Designing a minibinder against a DUF4440 domain-containing protein

The site on this DUF4440 domain-containing protein from Hyphomicrobiales posed a problem of mixed chemistry. Nonpolar side chains lay among acidic and basic ones, so a binder had to cover greasy surface while accommodating charges of both signs. The structures and binding outcomes described here all came from computation, and none was measured.

Target sequence: MKTTGRNRVAAATLSVAALLSLAWPSDVGAQEADVKAAIDASQAAIHARDVGAIAKVWSHGADVTLVNPGDKTVAVGWDAVRGRWEAVFTILSGVDIKQTDGPYITVTDTIAHAVGIVHVGLRFKSQEAREADFVETDVLRKQDGRWLVVSHTAKPL

Starting binder, 90 residues: EEEEEEFENFLYDPERARALHRFAKSFVAKYKLSPSSFEKVVSAAIDYLKERRENGDDPPPDITGEELEELLDDYFDENYDNEEFREKLQ

Predicted starting complex, target first:
Amino acid sequence: MKTTGRNRVAAATLSVAALLSLAWPSDVGAQEADVKAAIDASQAAIHARDVGAIAKVWSHGADVTLVNPGDKTVAVGWDAVRGRWEAVFTILSGVDIKQTDGPYITVTDTIAHAVGIVHVGLRFKSQEAREADFVETDVLRKQDGRWLVVSHTAKPL
Amino acid sequence: EEEEEEFENFLYDPERARALHRFAKSFVAKYKLSPSSFEKVVSAAIDYLKERRENGDDPPPDITGEELEELLDDYFDENYDNEEFREKLQ
């Protein structure tokens, strides 16, 4: 029950014949799993409060957007998005994220959309702690074989 | 109570949090401190702002990032001649 995938017997040819397709899995579940992995990597980067890790899971385009809980404006473009993450990580001493509903993922060829609920524990460098639930929406784009975040919104429930 | 939430909300504002980041990065560079001093400078700045609130001397709630950065610059520069203060940041 295998469909053609990357058929590389004859070489890296793009001919339609080569494309019969030898044996690639072409199912929504594999794409959804890859998107889920990218979301997990984003959450791990936030957990680590690691801007370098954020940079590896986000697209660096001029079109990316971010709205974190409590934001009054949209960060637009990678420099603004990176700065916003730097800012929030500066004032936090801990972040714990647990997915409690979803994420519910829809995938096209190169675009994915995900919505879910997370429970988040925050510790501030002021030594106060909070717990809250947030709805998260993520848009991802497949670039060079990788799913990268292009938009993230998190709002308290 | 609400005042404690308001302090963390004050910090969480992206313009002010970014100002805190810029201040600490600039201060570490200005005095040629080690990278580990960045976190100590941030913590000391947060402690200072919290102390101001506890003493009824909150910064204005609409303070801009630039104004916050200047407030922190002034305080830290004024106190950096003190050896005990310097040791706390290193």

The binder's first helix and the following loop lay by the target's Phe124, Glu128 and Arg130. Its second helix met the target's helical stretch from Gly83 to Ile91, and its third reached the target's Thr90, Lys125 and Ser126. Each candidate carried edits to the parent, meaning the best design so far.

In terms of predicted binding, H21K with I46S made the first candidate far inferior to the parent. The binder's His21 had rested against the target's Glu86 and Thr90, hydrogen bonding to the latter, while Ile46 lay against the target's Lys125 and Ser126. No reliable pose emerged. Losing the ring or the nonpolar bulk could have been responsible.

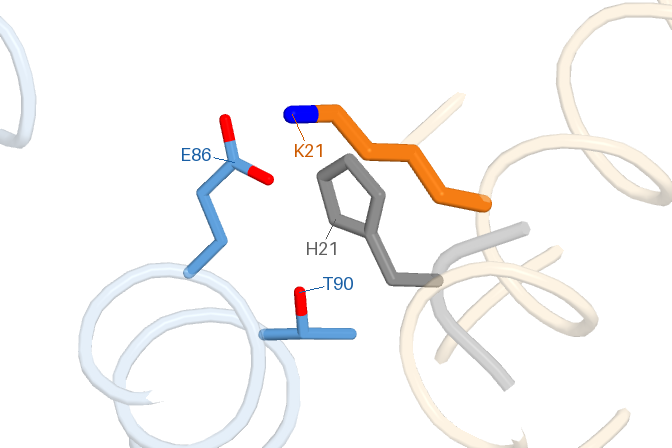
H21K beside the target's Glu86 and Thr90, with the old side chain gray, the new one orange and target residues blue. Here and below, any dashes link polar atoms that lie close in one sampled model; the discussion ignores those that don't recur across predictions.

Carrying H21I, F38L and V42H, the modelled complex appeared far less stable than the parent's. All three original side chains had touched the target's Thr90, Phe38 only faintly. The candidate could not be placed with confidence, perhaps because its surface around that threonine had been reshaped.

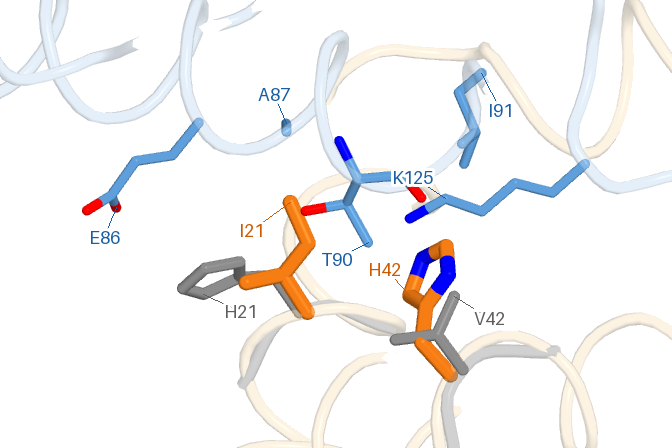
H21I and V42H, laid onto the parent's pose, with the target's Glu86, Thr90 and Ile91.

As for L11I with Y12V, the binder was predicted to bind far worse. Leu11 had leaned on the target's Ile91, and Tyr12 had spanned the target's Pro69, Val88, Ile91 and Phe124. The new pose was uncertain, but valine seemed too short to cover that nonpolar patch.

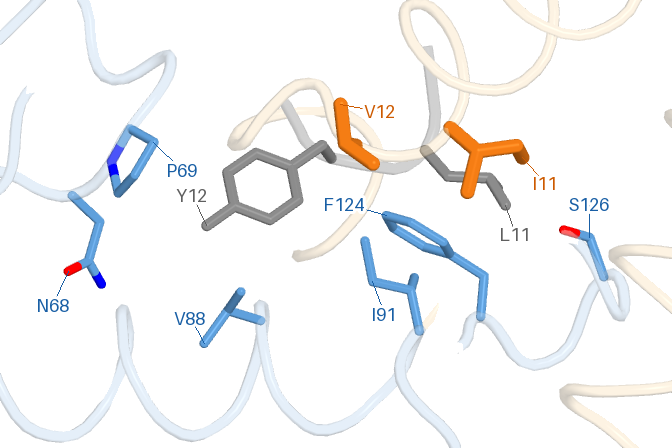
L11I and Y12V near the target's Pro69, Val88, Ile91 and Phe124.

E8R with K50A gave a candidate computed to be far inferior to the parent, with no dependable pose. The binder's Glu8 had lain against the target's Phe124 and Glu128 and hydrogen bonded to Ser126, whose backbone also accepted a bond from the binder's Lys50. Alanine could not supply that bond, and arginine may have been repelled by the target's Arg130.

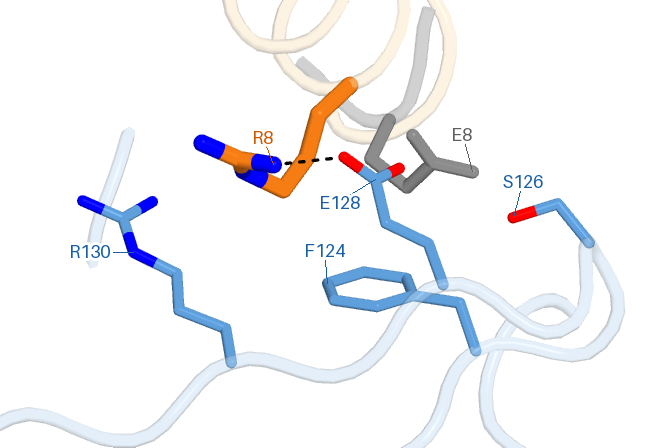
E8R with the target's Phe124, Ser126, Glu128 and Arg130.

With P14I, the predicted complex appeared less stable. Isoleucine sat against the target's Arg84 as proline had, but the first helix's contacts changed. The binder's Glu8 traded its bond to the target's Ser126 for a salt bridge with Arg130, Glu5 lost its backbone bond to that arginine, and Leu11 left the target's Ile91. Replacing a rigid proline may have shifted the neighboring helix.

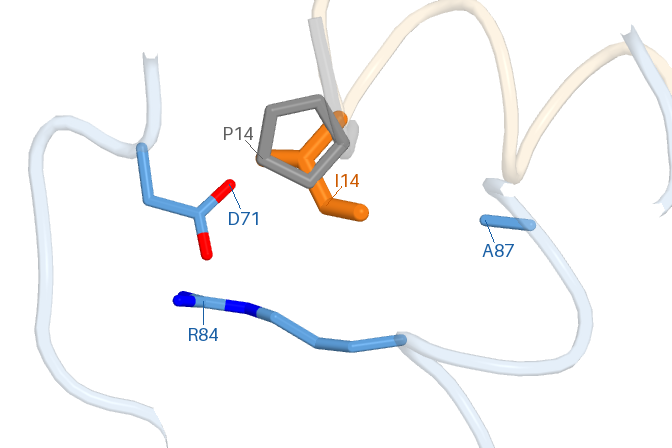
P14I with the target's Asp71, Arg84 and Ala87.

Given E4D and N9P, the binder ended up binding far worse in the model. Position 4 no longer held a negative charge close to the target's Glu128, but Pro9 lost asparagine's hydrogen bond to the target's Arg130. The binder's Glu5, Glu8 and Leu11 also shed contacts, suggesting that proline had distorted the first helix, and gains at Pro14 and Arg18 did not compensate.

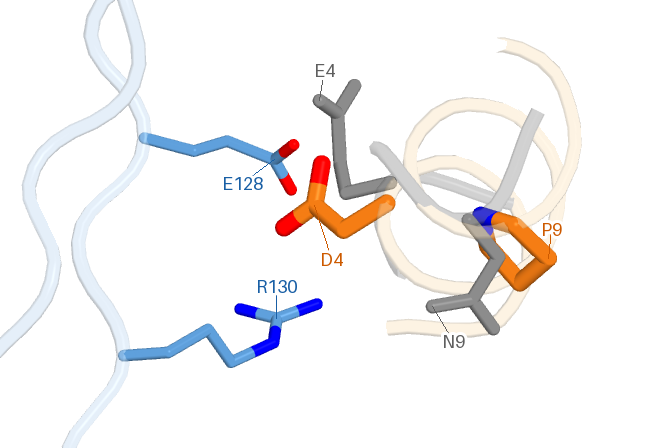
E4D and N9P with the target's Glu128 and Arg130.

R18Q made the binder superior to the parent in predicted binding. Arginine had only grazed the target's Ala87, whereas glutamine settled against it. A shorter, neutral side chain plausibly fitted better over this small residue, near the target's positive Arg84. This candidate became the parent.

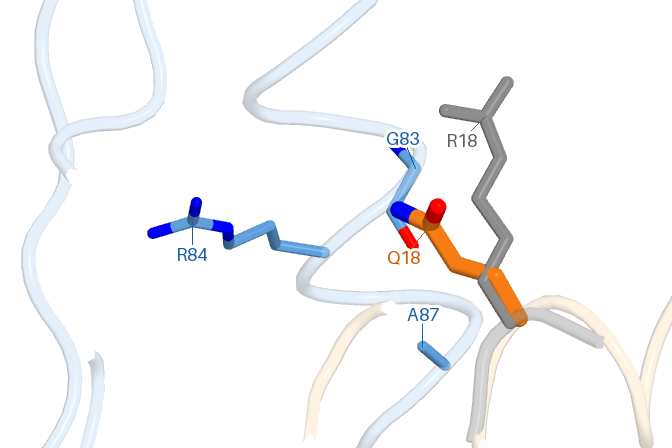
R18Q with the target's Gly83, Arg84 and Ala87.

Carrying N9D, H21Y and E87A, the modelled complex appeared about as stable as the parent's. Asp9 turned the hydrogen bond with the target's Arg130 into a salt bridge. Tyr21 kept a ring against the target's Glu86 and Thr90, but hydrogen bonded to the glutamate instead of the threonine. The binder's position 87 made no lasting contact either way. The edits were not kept.

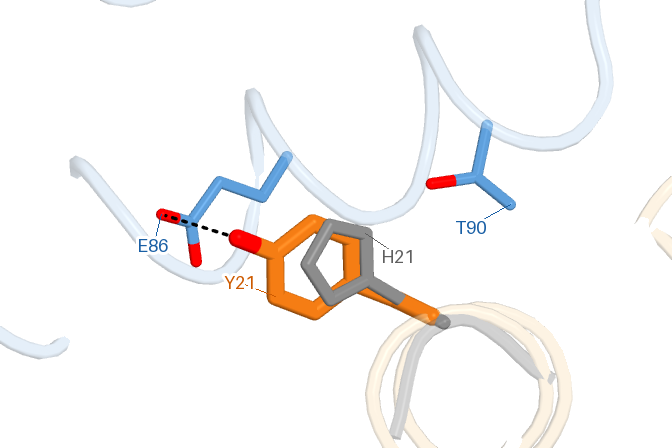
H21Y with the target's Glu86 and Thr90.

As for Q18F with K50R, predicted binding ended up far worse, and no trustworthy pose was found. Phenylalanine may have been too bulky for glutamine's place against the target's Ala87, or arginine may have been a poor substitute for lysine at the target's Ser126 backbone.

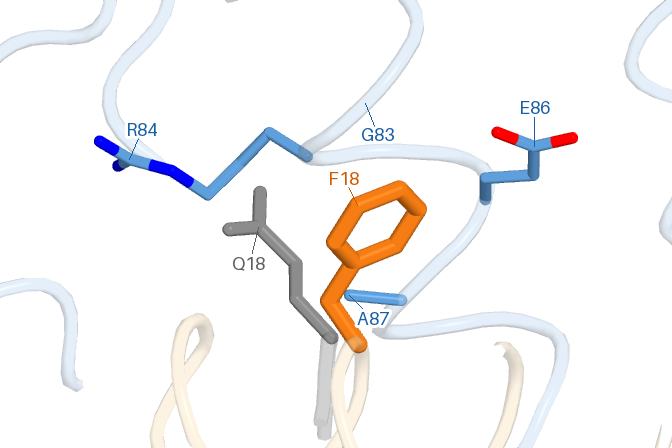
Q18F with the target's Gly83, Arg84, Glu86 and Ala87.

E4S, E8V and P14I together made the binder superior to the parent in computed binding. Glu8 had hydrogen bonded to the target's Ser126 but had also placed a negative charge beside Glu128. Val8 gave up both and nestled against the target's Phe124, Glu128 and Arg130. Ser4 brushed Glu128, and Ile14 stayed on the target's Arg84.

Elsewhere, the binder's Lys50 gained a salt bridge with the target's Glu128 and Ala17 reached the target's Ile91, although Tyr12 left the target's Val88. Since P14I alone had hurt an earlier parent, removing acids near Glu128 was the likelier benefit. All three edits were carried forward.

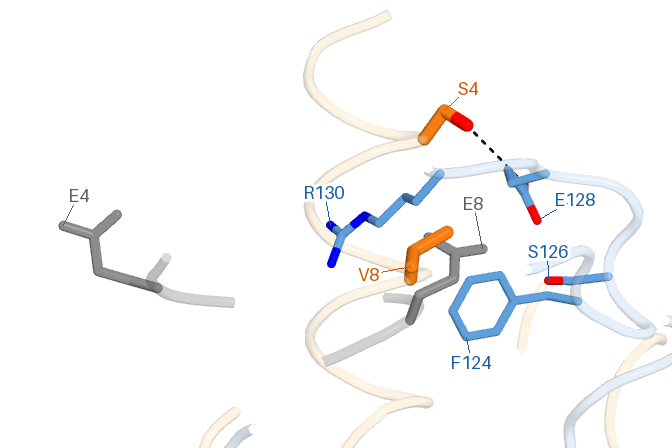
E8V and E4S with the target's Phe124, Ser126, Glu128 and Arg130.

With S4E, Q18R and K50R, the predicted complex appeared far less stable. Glu4 put a negative charge near the target's Glu128. Arg18 still met the target's Ala87 and added a hydrogen bond to the Gly83 backbone, while Arg50 kept lysine's interactions. Repulsion may have contributed, but the contacts did not account for so large a drop.

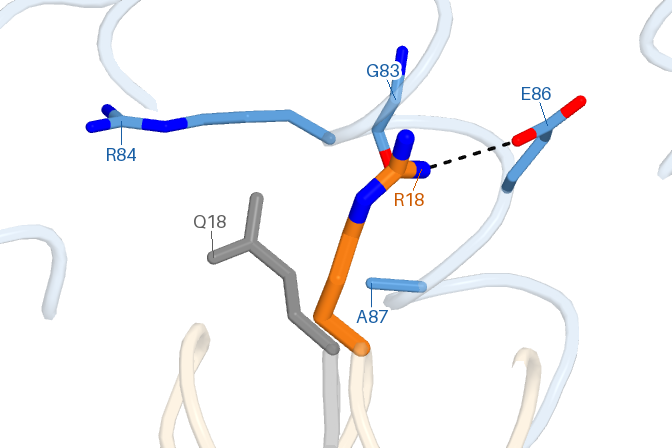
Q18R with the target's Gly83, Arg84, Glu86 and Ala87.

Given Y12M, I14Q and H21F, the binder was expected to bind far worse, and its placement was uncertain. The edits removed the aromatic ring from the target's Ile91 and Phe124, the branched side chain from its Arg84, and the polar ring from its Glu86 and Thr90. Their effects could not be separated.

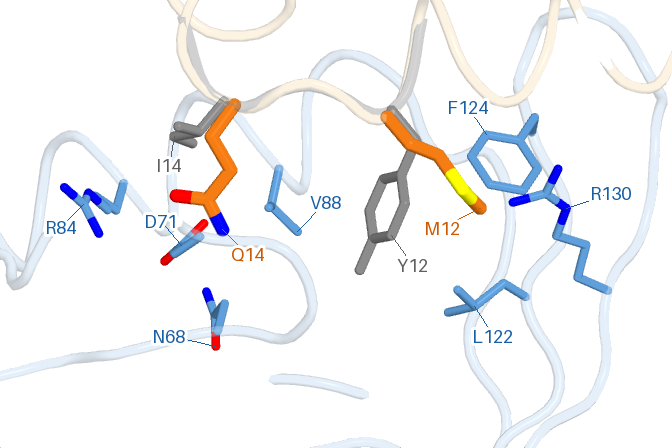
Y12M and I14Q, laid onto the parent's pose, with the target's Asp71, Arg84, Val88 and Phe124.

In terms of predicted binding, V8E with I14S left the candidate inferior to the parent. Glu8 regained its hydrogen bond to the target's Ser126 but lost valine's contact with Arg130. Ser14 left the target's Arg84 to bond with Asp71, and Tyr12 gained packing. However, the salt bridge from the binder's Lys50 to the target's Glu128 disappeared, consistent with an acid at position 8 interfering there.

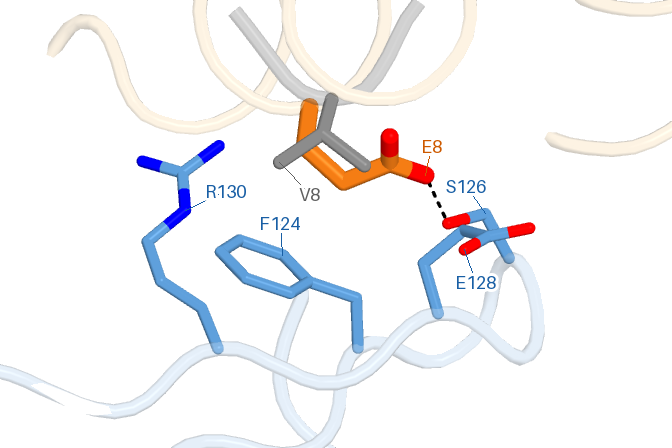
V8E with the target's Phe124, Ser126, Glu128 and Arg130.

Carrying Q18N and F38I, the modelled complex appeared far less stable. Asparagine, one carbon shorter than glutamine, only skimmed the target's Gly83 and Ala87. Ile38 lost phenylalanine's faint touch on the target's Thr90, and the binder's Leu20 also came away from it. Both replacements probably lacked the reach to cover this helix.

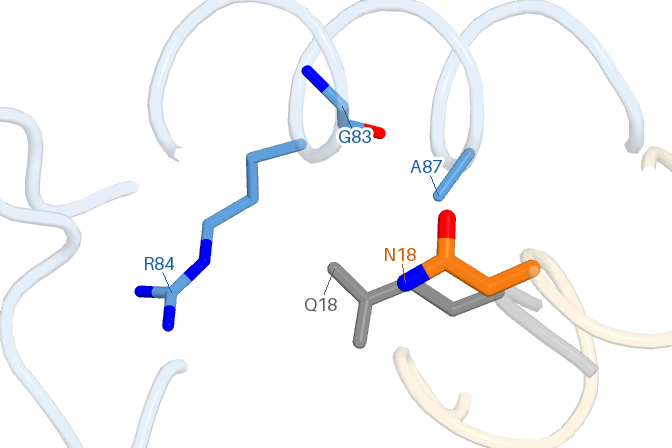
Q18N with the target's Gly83, Arg84 and Ala87.

As for N9D with V42A, the binder ended up with better predicted binding. Asp9 again replaced a hydrogen bond to the target's Arg130 with a salt bridge. Position 42 moved from the target's Thr90 to Lys125, and the binder's Tyr12 gained a hydrogen bond to the target's Pro69 backbone, though Leu20 left Thr90. The charge pair, a closer fit allowed by alanine, or both may have helped. Both edits were kept.

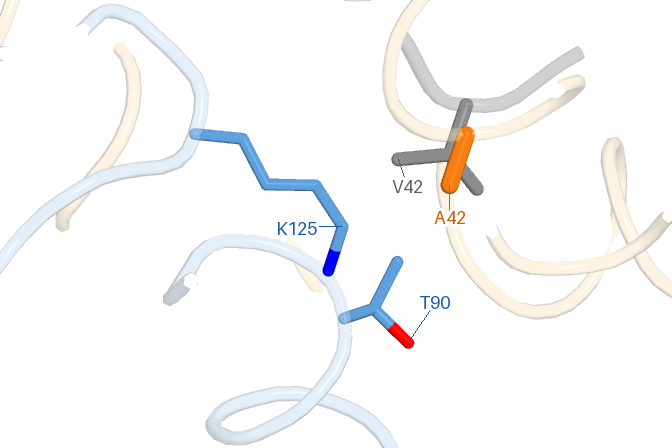
V42A with the target's Thr90 and Lys125.

That candidate was the best overall. It carried E4S, E8V, N9D, P14I, R18Q and V42A, had a confidently modelled interface, and was predicted to bind far better than the starting design.

Final sequence: EEESEEFVDFLYDIERAQALHRFAKSFVAKYKLSPSSFEKVASAAIDYLKERRENGDDPPPDITGEELEELLDDYFDENYDNEEFREKLQ

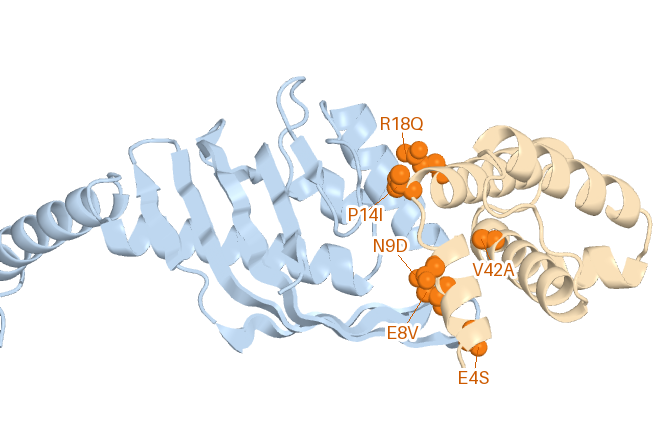
The final complex, with the target pale blue, the binder pale orange and side chains that differ from the start as orange spheres.

The predictions favored a binder that matched the target's charges: aspartate at binder position 9 for Arg130, glutamate at 39 for Lys125, and lysine at 50 for Glu128 and the Ser126 backbone. Near the target's Glu128, they favored neutral residues, with serine at 4 and valine at 8.

For packing, the favored design placed tyrosine at 12 on the target's Phe124 and isoleucine at 46 against its Ile91, Lys125 and Ser126, with a small alanine at 42. Along the target's helix it used glutamine at 18 on Ala87, phenylalanine at 38 on Thr90, and a polar ring at 21 on Glu86 and Thr90, where tyrosine also appeared tolerated. Isoleucine at 14 was favored only alongside other edits.

The predictions argued against acids beside the target's Glu128, proline at binder position 9, nonaromatic residues at 12 and replacements for Lys50. Glutamine at 18 was the only gain isolated by a single edit, so the other preferences remained inferences from combined edits and modelled contacts.